Reading a minibinder's interface with adenylate kinase

An arginine stands out at this site, projecting from a helix beside a patch of phenylalanine and leucine. It belongs to the target, adenylate kinase from Bacillaceae, and facing it is a helical minibinder of 66 residues. Every structure and binding outcome here is predicted by computation, and none is measured.

Target sequence: MILILMGSPASGKGTQAELIGEKYKIPHLSSGKIFREEVKNESTLGLEIKHYLASGSLIPDNLTIQIMDHILNQMNISEGLILDGFPRTLIQATKLEQLLAGKNYFVSFVFNLVVPKEELFKRLSSRGRKDDQEEIFQNRLRLHEQQSKPLLDFYQNKGVLRTINGNQNVHDVFKEIDNIIKG

Starting binder: MSEEDFREIRRRFRRLVRRMKRSGGDEAGFMAALQRPISTASQVMDEDDEDEFFDLIQAAIEEFRQ

That arginine is the target's Arg36; the binder starts with an Arg36 of its own. Substitutions are always in the binder, and the residues they are said to touch are always in the target. Each mutant is built on, and compared with, the best design so far, called the incumbent.

1. Q: Binder Asp5 rests on Val39, Val44 on Phe35 and Leu53, and Glu47 hydrogen-bonds to the Ser11 to Gly14 loop. Phe54 lies against Leu124, Arg129, Gln133 and Phe137. What do D5E, V44I, E47D and F54S do together? A: Predicted binding is stronger, and this mutant becomes the incumbent. Glu5 forms a salt bridge with target Arg36, which Ile44 also reaches. Asp47 still bonds to the loop backbone, while Ser54 gives up the ring's packing. A better hold on the arginine may help, but no substitution can be credited alone.

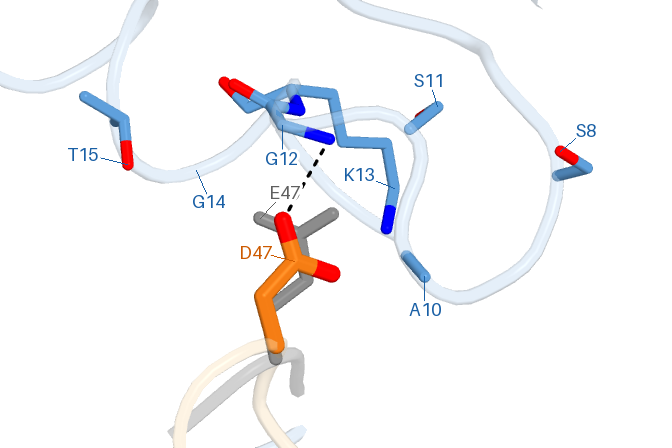
E47D beside the target loop from Ser8 to Thr15, with the old side chain gray, the new one orange and target residues blue. These views use one predicted model apiece and draw its polar contacts as dashes; the text follows the consensus of the predictions, so the two can differ.

2. Q: Binder Arg36 hydrogen-bonds to Gly56 and Ser57, and Ile61 touches Asp132. How do R36K and I61L fare? A: Predicted binding is about the same, so the incumbent stays. Lys36 loses the hydrogen bonds, and Leu61 adds contact with Ile136. Either both changes matter little or they cancel.

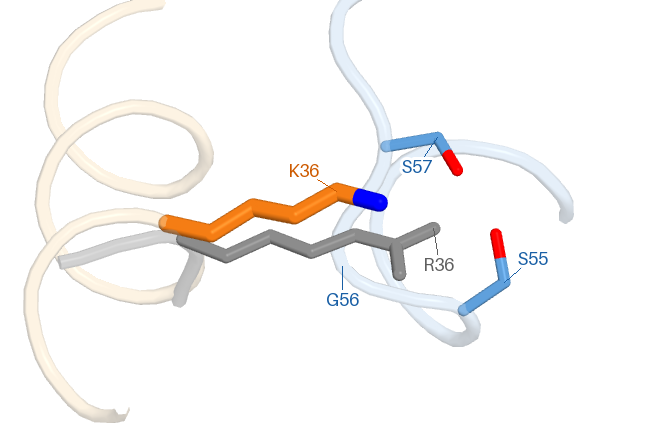
R36K near target Ser55, Gly56 and Ser57.

3. Q: Binder Met1 touches target Arg36, Thr40 sits against Leu53 and Gly56, Gln43 bonds to the Ile59 backbone, and Ile44 meets Phe35, Arg36 and Leu53. What follows from M1W, T40Y, Q43M and I44Y? A: The mutant has weaker predicted binding. Trp1 stays on the arginine, Tyr40 shifts to Ser57 and Leu58, and Tyr44 takes over the Ile59 bond that methionine cannot make. The added rings may crowd the surface, though the cause is not isolated.

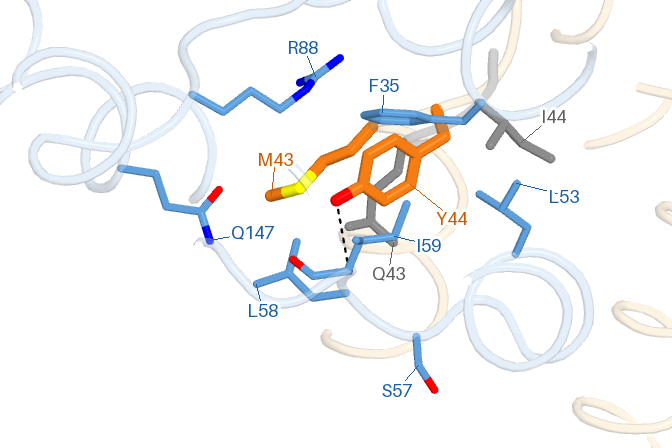
I44Y and Q43M among target Phe35, Leu53, Leu58, Ile59 and Arg88.

4. Q: Binder Arg12, in the first helix, lies against Leu53 and hydrogen-bonds to its backbone. What does R12I do? A: It makes predicted binding weaker. Ile12 touches Leu53 and Ala54 but has no polar group for the backbone. This spot probably suits a long chain with a hydrogen-bond donor at its tip.

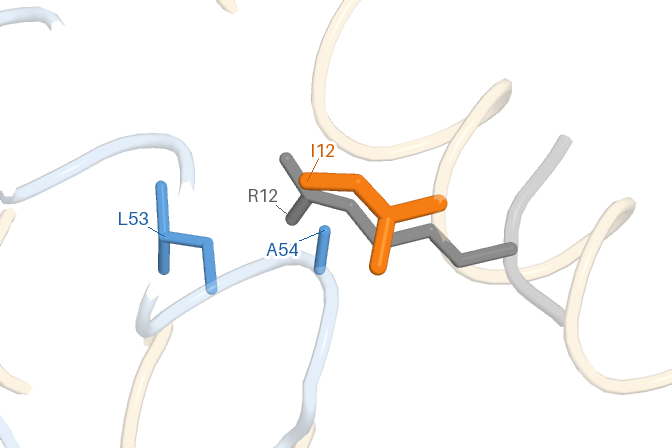
R12I beside target Leu53 and Ala54.

5. Q: Binder Thr40, in the second helix, contacts Leu53 and Gly56 and bonds to the glycine's backbone. What happens with T40A? A: Stronger predicted binding makes this the new incumbent. Ala40 still touches Gly56 without the hydrogen bond, and binder Arg12 gains contact with Ala54. A small side chain likely lets the helix settle against the glycine loop.

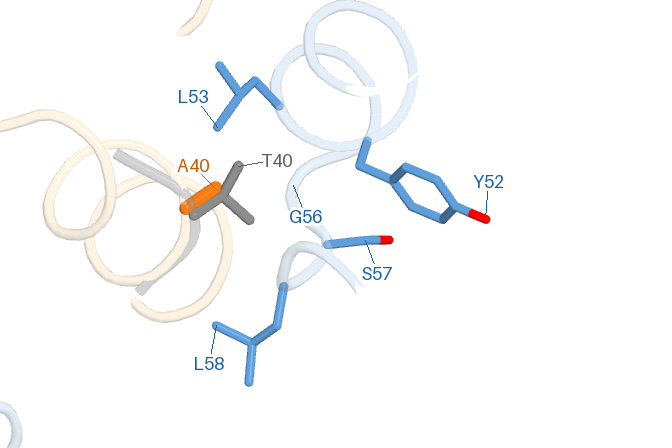
T40A facing target Leu53, Gly56, Ser57 and Leu58.

6. Q: Binder Arg12 now rests on Leu53 and Ala54, while Glu50 touches Leu124 and pairs with Arg140. How do R12E and E50Q compare? A: Predicted binding comes out weaker. Glu12 loses Leu53, and Gln50 keeps a hydrogen bond to Arg140 but no charge pairing. Either loss could be responsible.

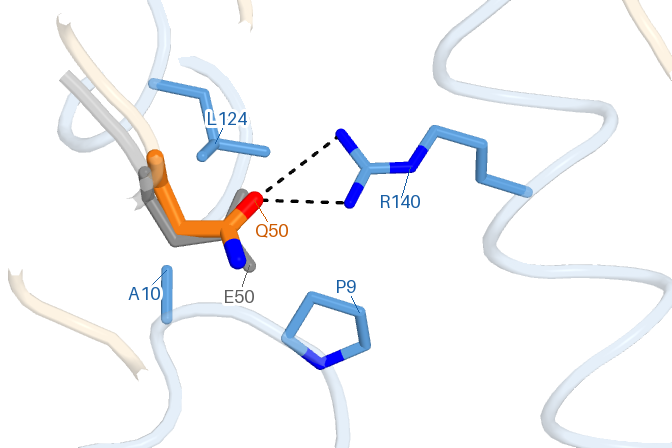
E50Q near target Leu124 and Arg140.

7. Q: Binder Glu27 sits near Asp132, another negative charge. What is the effect of E27F? A: There is little change in predicted binding, and the incumbent holds. Phe27 only grazes Asp132. Any repulsion was probably mild, and the ring finds little to cover.

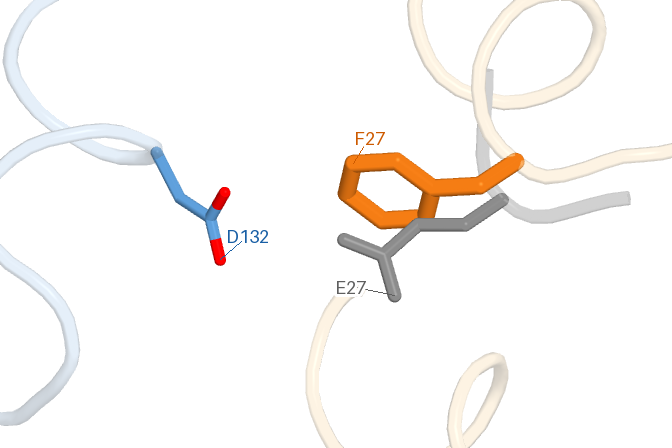
E27F near target Asp132.

8. Q: In the incumbent, binder Arg36 hydrogen-bonds to Ser57. What does R36K do alone? A: Predicted binding holds roughly level, and the substitution is not kept. Lys36 just brushes Gly56, suggesting that the bond to Ser57 contributes little.

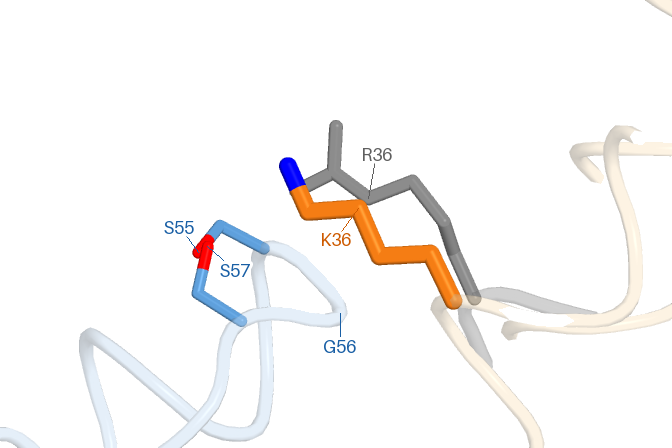
R36K alongside target Ser55, Gly56 and Ser57.

9. Q: With binder Arg36 bonded to Ser57 and Ala40 against Gly56, what do R36L and A40L bring? A: Predicted binding is far weaker. The model cannot place the binder reliably, so no new contacts can be read. Bulk at position 40 is the likelier cause, given the result with alanine, but Leu36 is not cleared.

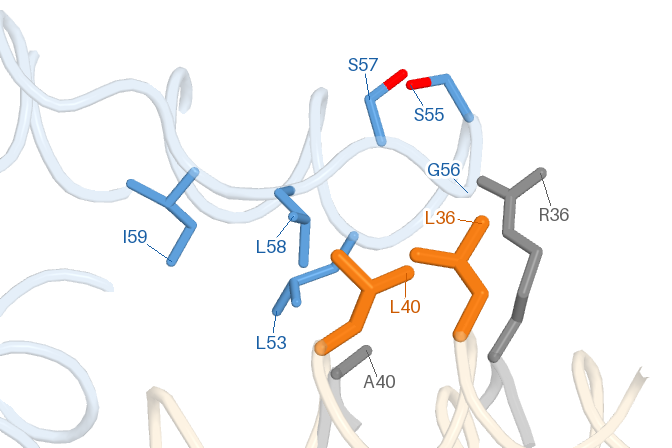
A40L and R36L by the target stretch from Leu53 to Ile59.

10. Q: Binder Ser39 skims Leu58 and Leu143, and Ser42 skims Arg88 and Arg140. Glu50 pairs with Arg140, and Arg65 with Asp132. What comes of S39I, S42L, E50V and R65Q? A: The result is much weaker predicted binding. Ile39 meets both leucines and Leu42 meets Arg140, but both salt bridges vanish, as does binder Phe53's contact with Arg140. Surrounding that arginine with nonpolar groups while removing its partner is a plausible cost.

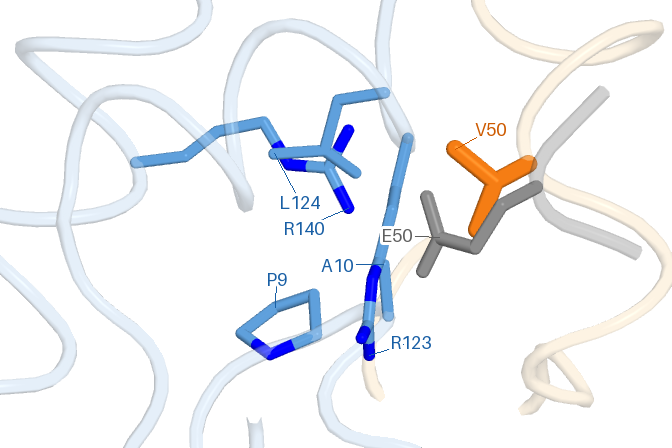
E50V near target Arg123, Leu124 and Arg140.

11. Q: Binder Glu5 lies against target Arg36 and forms a salt bridge with it. How does E5Y fare? A: Predicted binding is weaker. Tyr5 still touches the arginine but offers no negative charge, and binder Met1 loses its contact there. Packing apparently cannot replace the charge pair.

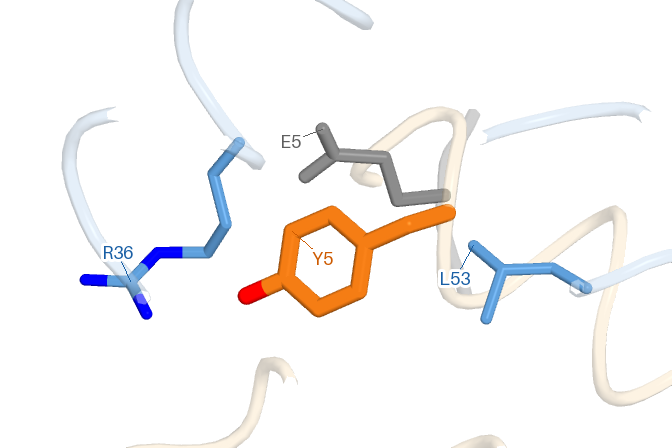
E5Y near target Arg36 and Leu53, with the old binder laid onto the new pose.

12. Q: Binder Arg65, near the end of the third helix, pairs with Asp132 but also approaches positive Arg129. What does R65Q do alone? A: It leaves predicted binding essentially unchanged, and the incumbent remains. Gln65 hydrogen-bonds to Asp132, so lost attraction may balance lost repulsion. This substitution alone is unlikely to explain mutant 10.

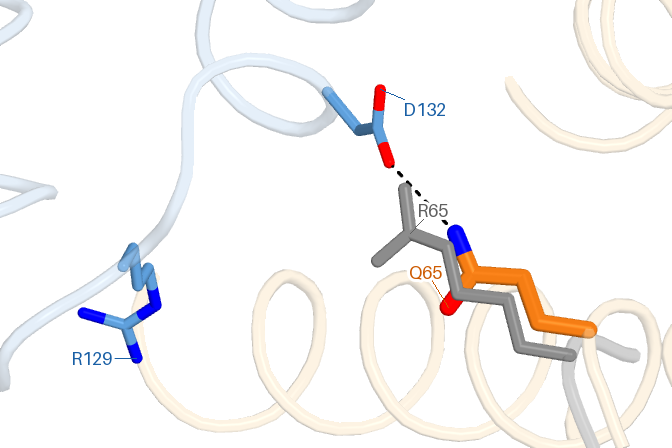
R65Q beside target Arg129 and Asp132.

13. Q: Starting again from binder Arg65 between Arg129 and Asp132, what about R65K? A: Predicted binding is much the same, so arginine stays. Lys65 preserves the salt bridge to Asp132. The position seems to accept a range of long polar side chains.

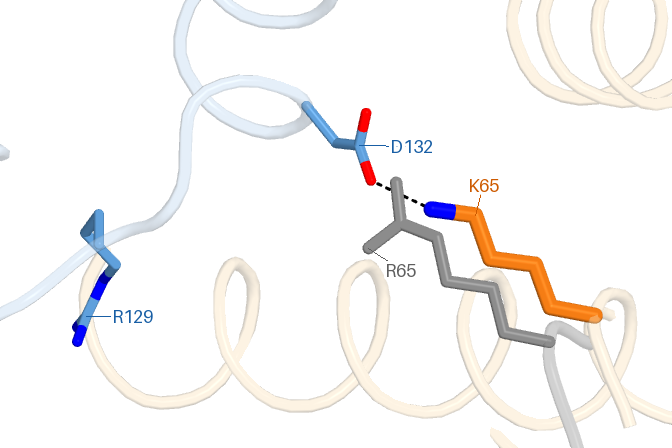
R65K beside target Arg129 and Asp132.

14. Q: Binder Met1 rests on target Arg36, and Asp51 lightly touches Arg123 and Arg127. What do M1E and D51E produce? A: Together they give weaker predicted binding. Glu51 gains a salt bridge with Arg127, but Glu1 leaves Arg36 and only grazes Lys40, and binder Arg12 loses Leu53. Disturbance around the first helix may outweigh the new pair.

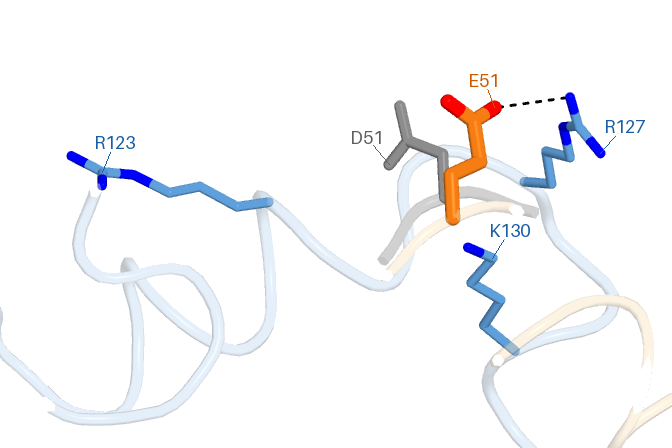
D51E near target Arg123, Arg127 and Lys130.

15. Q: Binder Glu5 is the salt-bridge partner of target Arg36. What happens with E5R? A: Predicted binding turns weaker. Arg5 touches Val39 and puts a positive charge beside the target's arginine, with which binder Ile44 loses contact. Like the tyrosine result, this suggests that position 5 needs an acid.

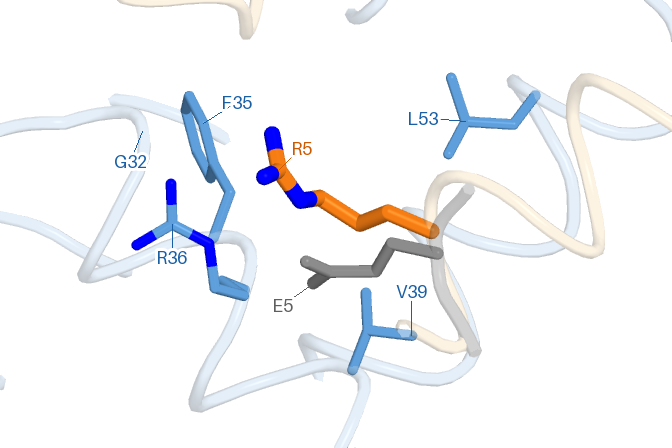
E5R near target Phe35, Arg36 and Val39, with the old binder laid onto the new pose.

16. Q: Binder Pro37, in the second helix, has only slight contact with Gly56, and Glu62 has no lasting partner. How do P37Q and E62D compare? A: Predicted binding is stronger, and both pass into the new incumbent. Gln37 lies against Gly56 and hydrogen-bonds to the Ala54 backbone, while Asp62 sits near the like-charged Asp132. The glutamine looks the likelier contributor, and removing proline may steady the helix, but neither change is tested alone.

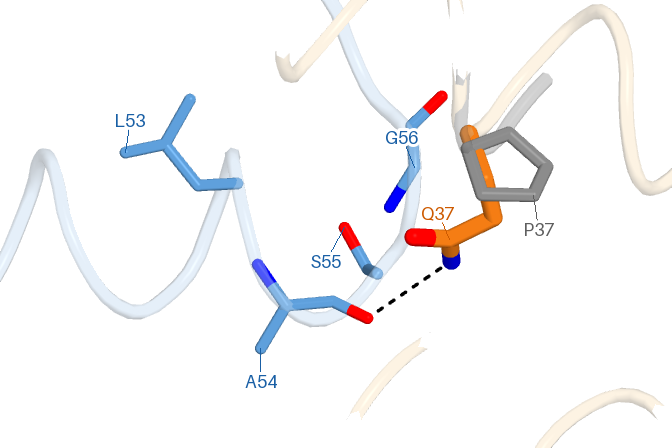
P37Q beside target Leu53, Ala54, Ser55 and Gly56.

17. Q: Binder Met31 rests on Ile136, and binder Arg36 now only skims Gly56. What do M31R and R36A do? A: Predicted binding hardly moves, and neither is retained. Arg31 trades Ile136 for a salt bridge with Asp132, perhaps an even exchange. Ala36 also skims Gly56, again suggesting that the binder's arginine is dispensable.

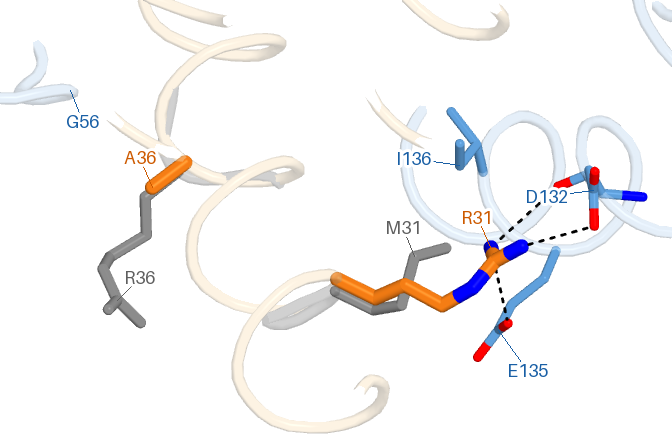
M31R and R36A with target Gly56, Asp132, Glu135 and Ile136.

18. Q: Binder Ser39 brushes Leu58 and Leu143, and Asp51 lies against Arg127. What follows from S39I and D51E? A: With predicted binding about equal, the incumbent stands. Ile39 packs against Leu143, while Glu51 only grazes its loop, so gain and loss may cancel. This hints that other substitutions drove the results of mutants 10 and 14.

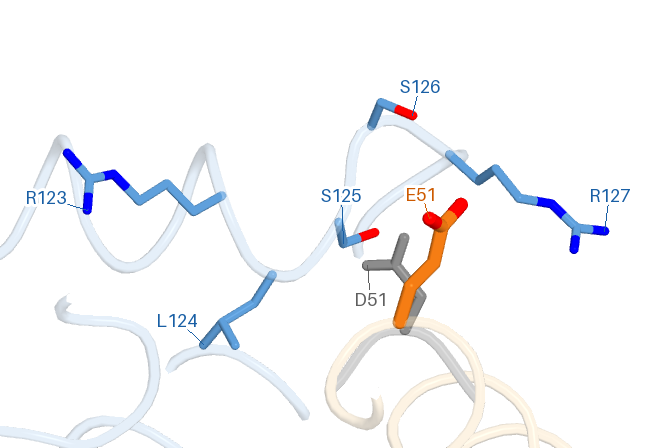
D51E beside the target stretch from Arg123 to Arg127.

The best design overall is mutant 16, carrying D5E, P37Q, T40A, V44I, E47D, F54S and E62D. Its predicted binding is far stronger than the starting binder's, and its interface is modelled with confidence.

Final binder: MSEEEFREIRRRFRRLVRRMKRSGGDEAGFMAALQRQISAASQIMDDDDEDEFSDLIQAAIDEFRQ

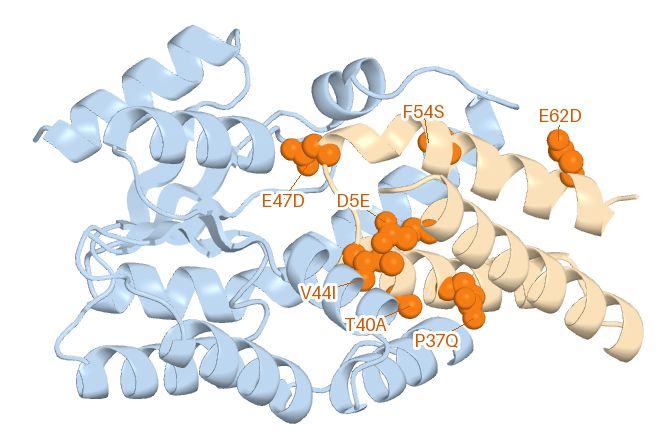
The whole final complex, with the target pale blue, the binder pale orange and side chains that differ from the start as orange spheres.

What does this target want? The clearest preferences in the predictions are an acid at binder position 5 facing target Arg36, arginine at 12 against Leu53 and Ala54, and a small residue at 40 against Gly56. Single substitutions support each of these.

With less direct evidence, the predictions favor glutamine at 37 and 43 to bond with the target backbone, isoleucine at 44 against Phe35 and Leu53, aspartate at 47 by the Gly12 loop, and glutamate at 50 opposite Arg140. Nonpolar binder residues Met31, Ile38 and Ile57 cover target Ile136 in the final model. Binder positions 27, 36 and 65 appear tolerant of change.

The predictions argue against an aromatic or positive residue at 5 and against isoleucine or, less certainly, glutamate at 12. Bulk at 40 and loss of the acid at 50 are also best avoided, though both are seen only alongside other substitutions.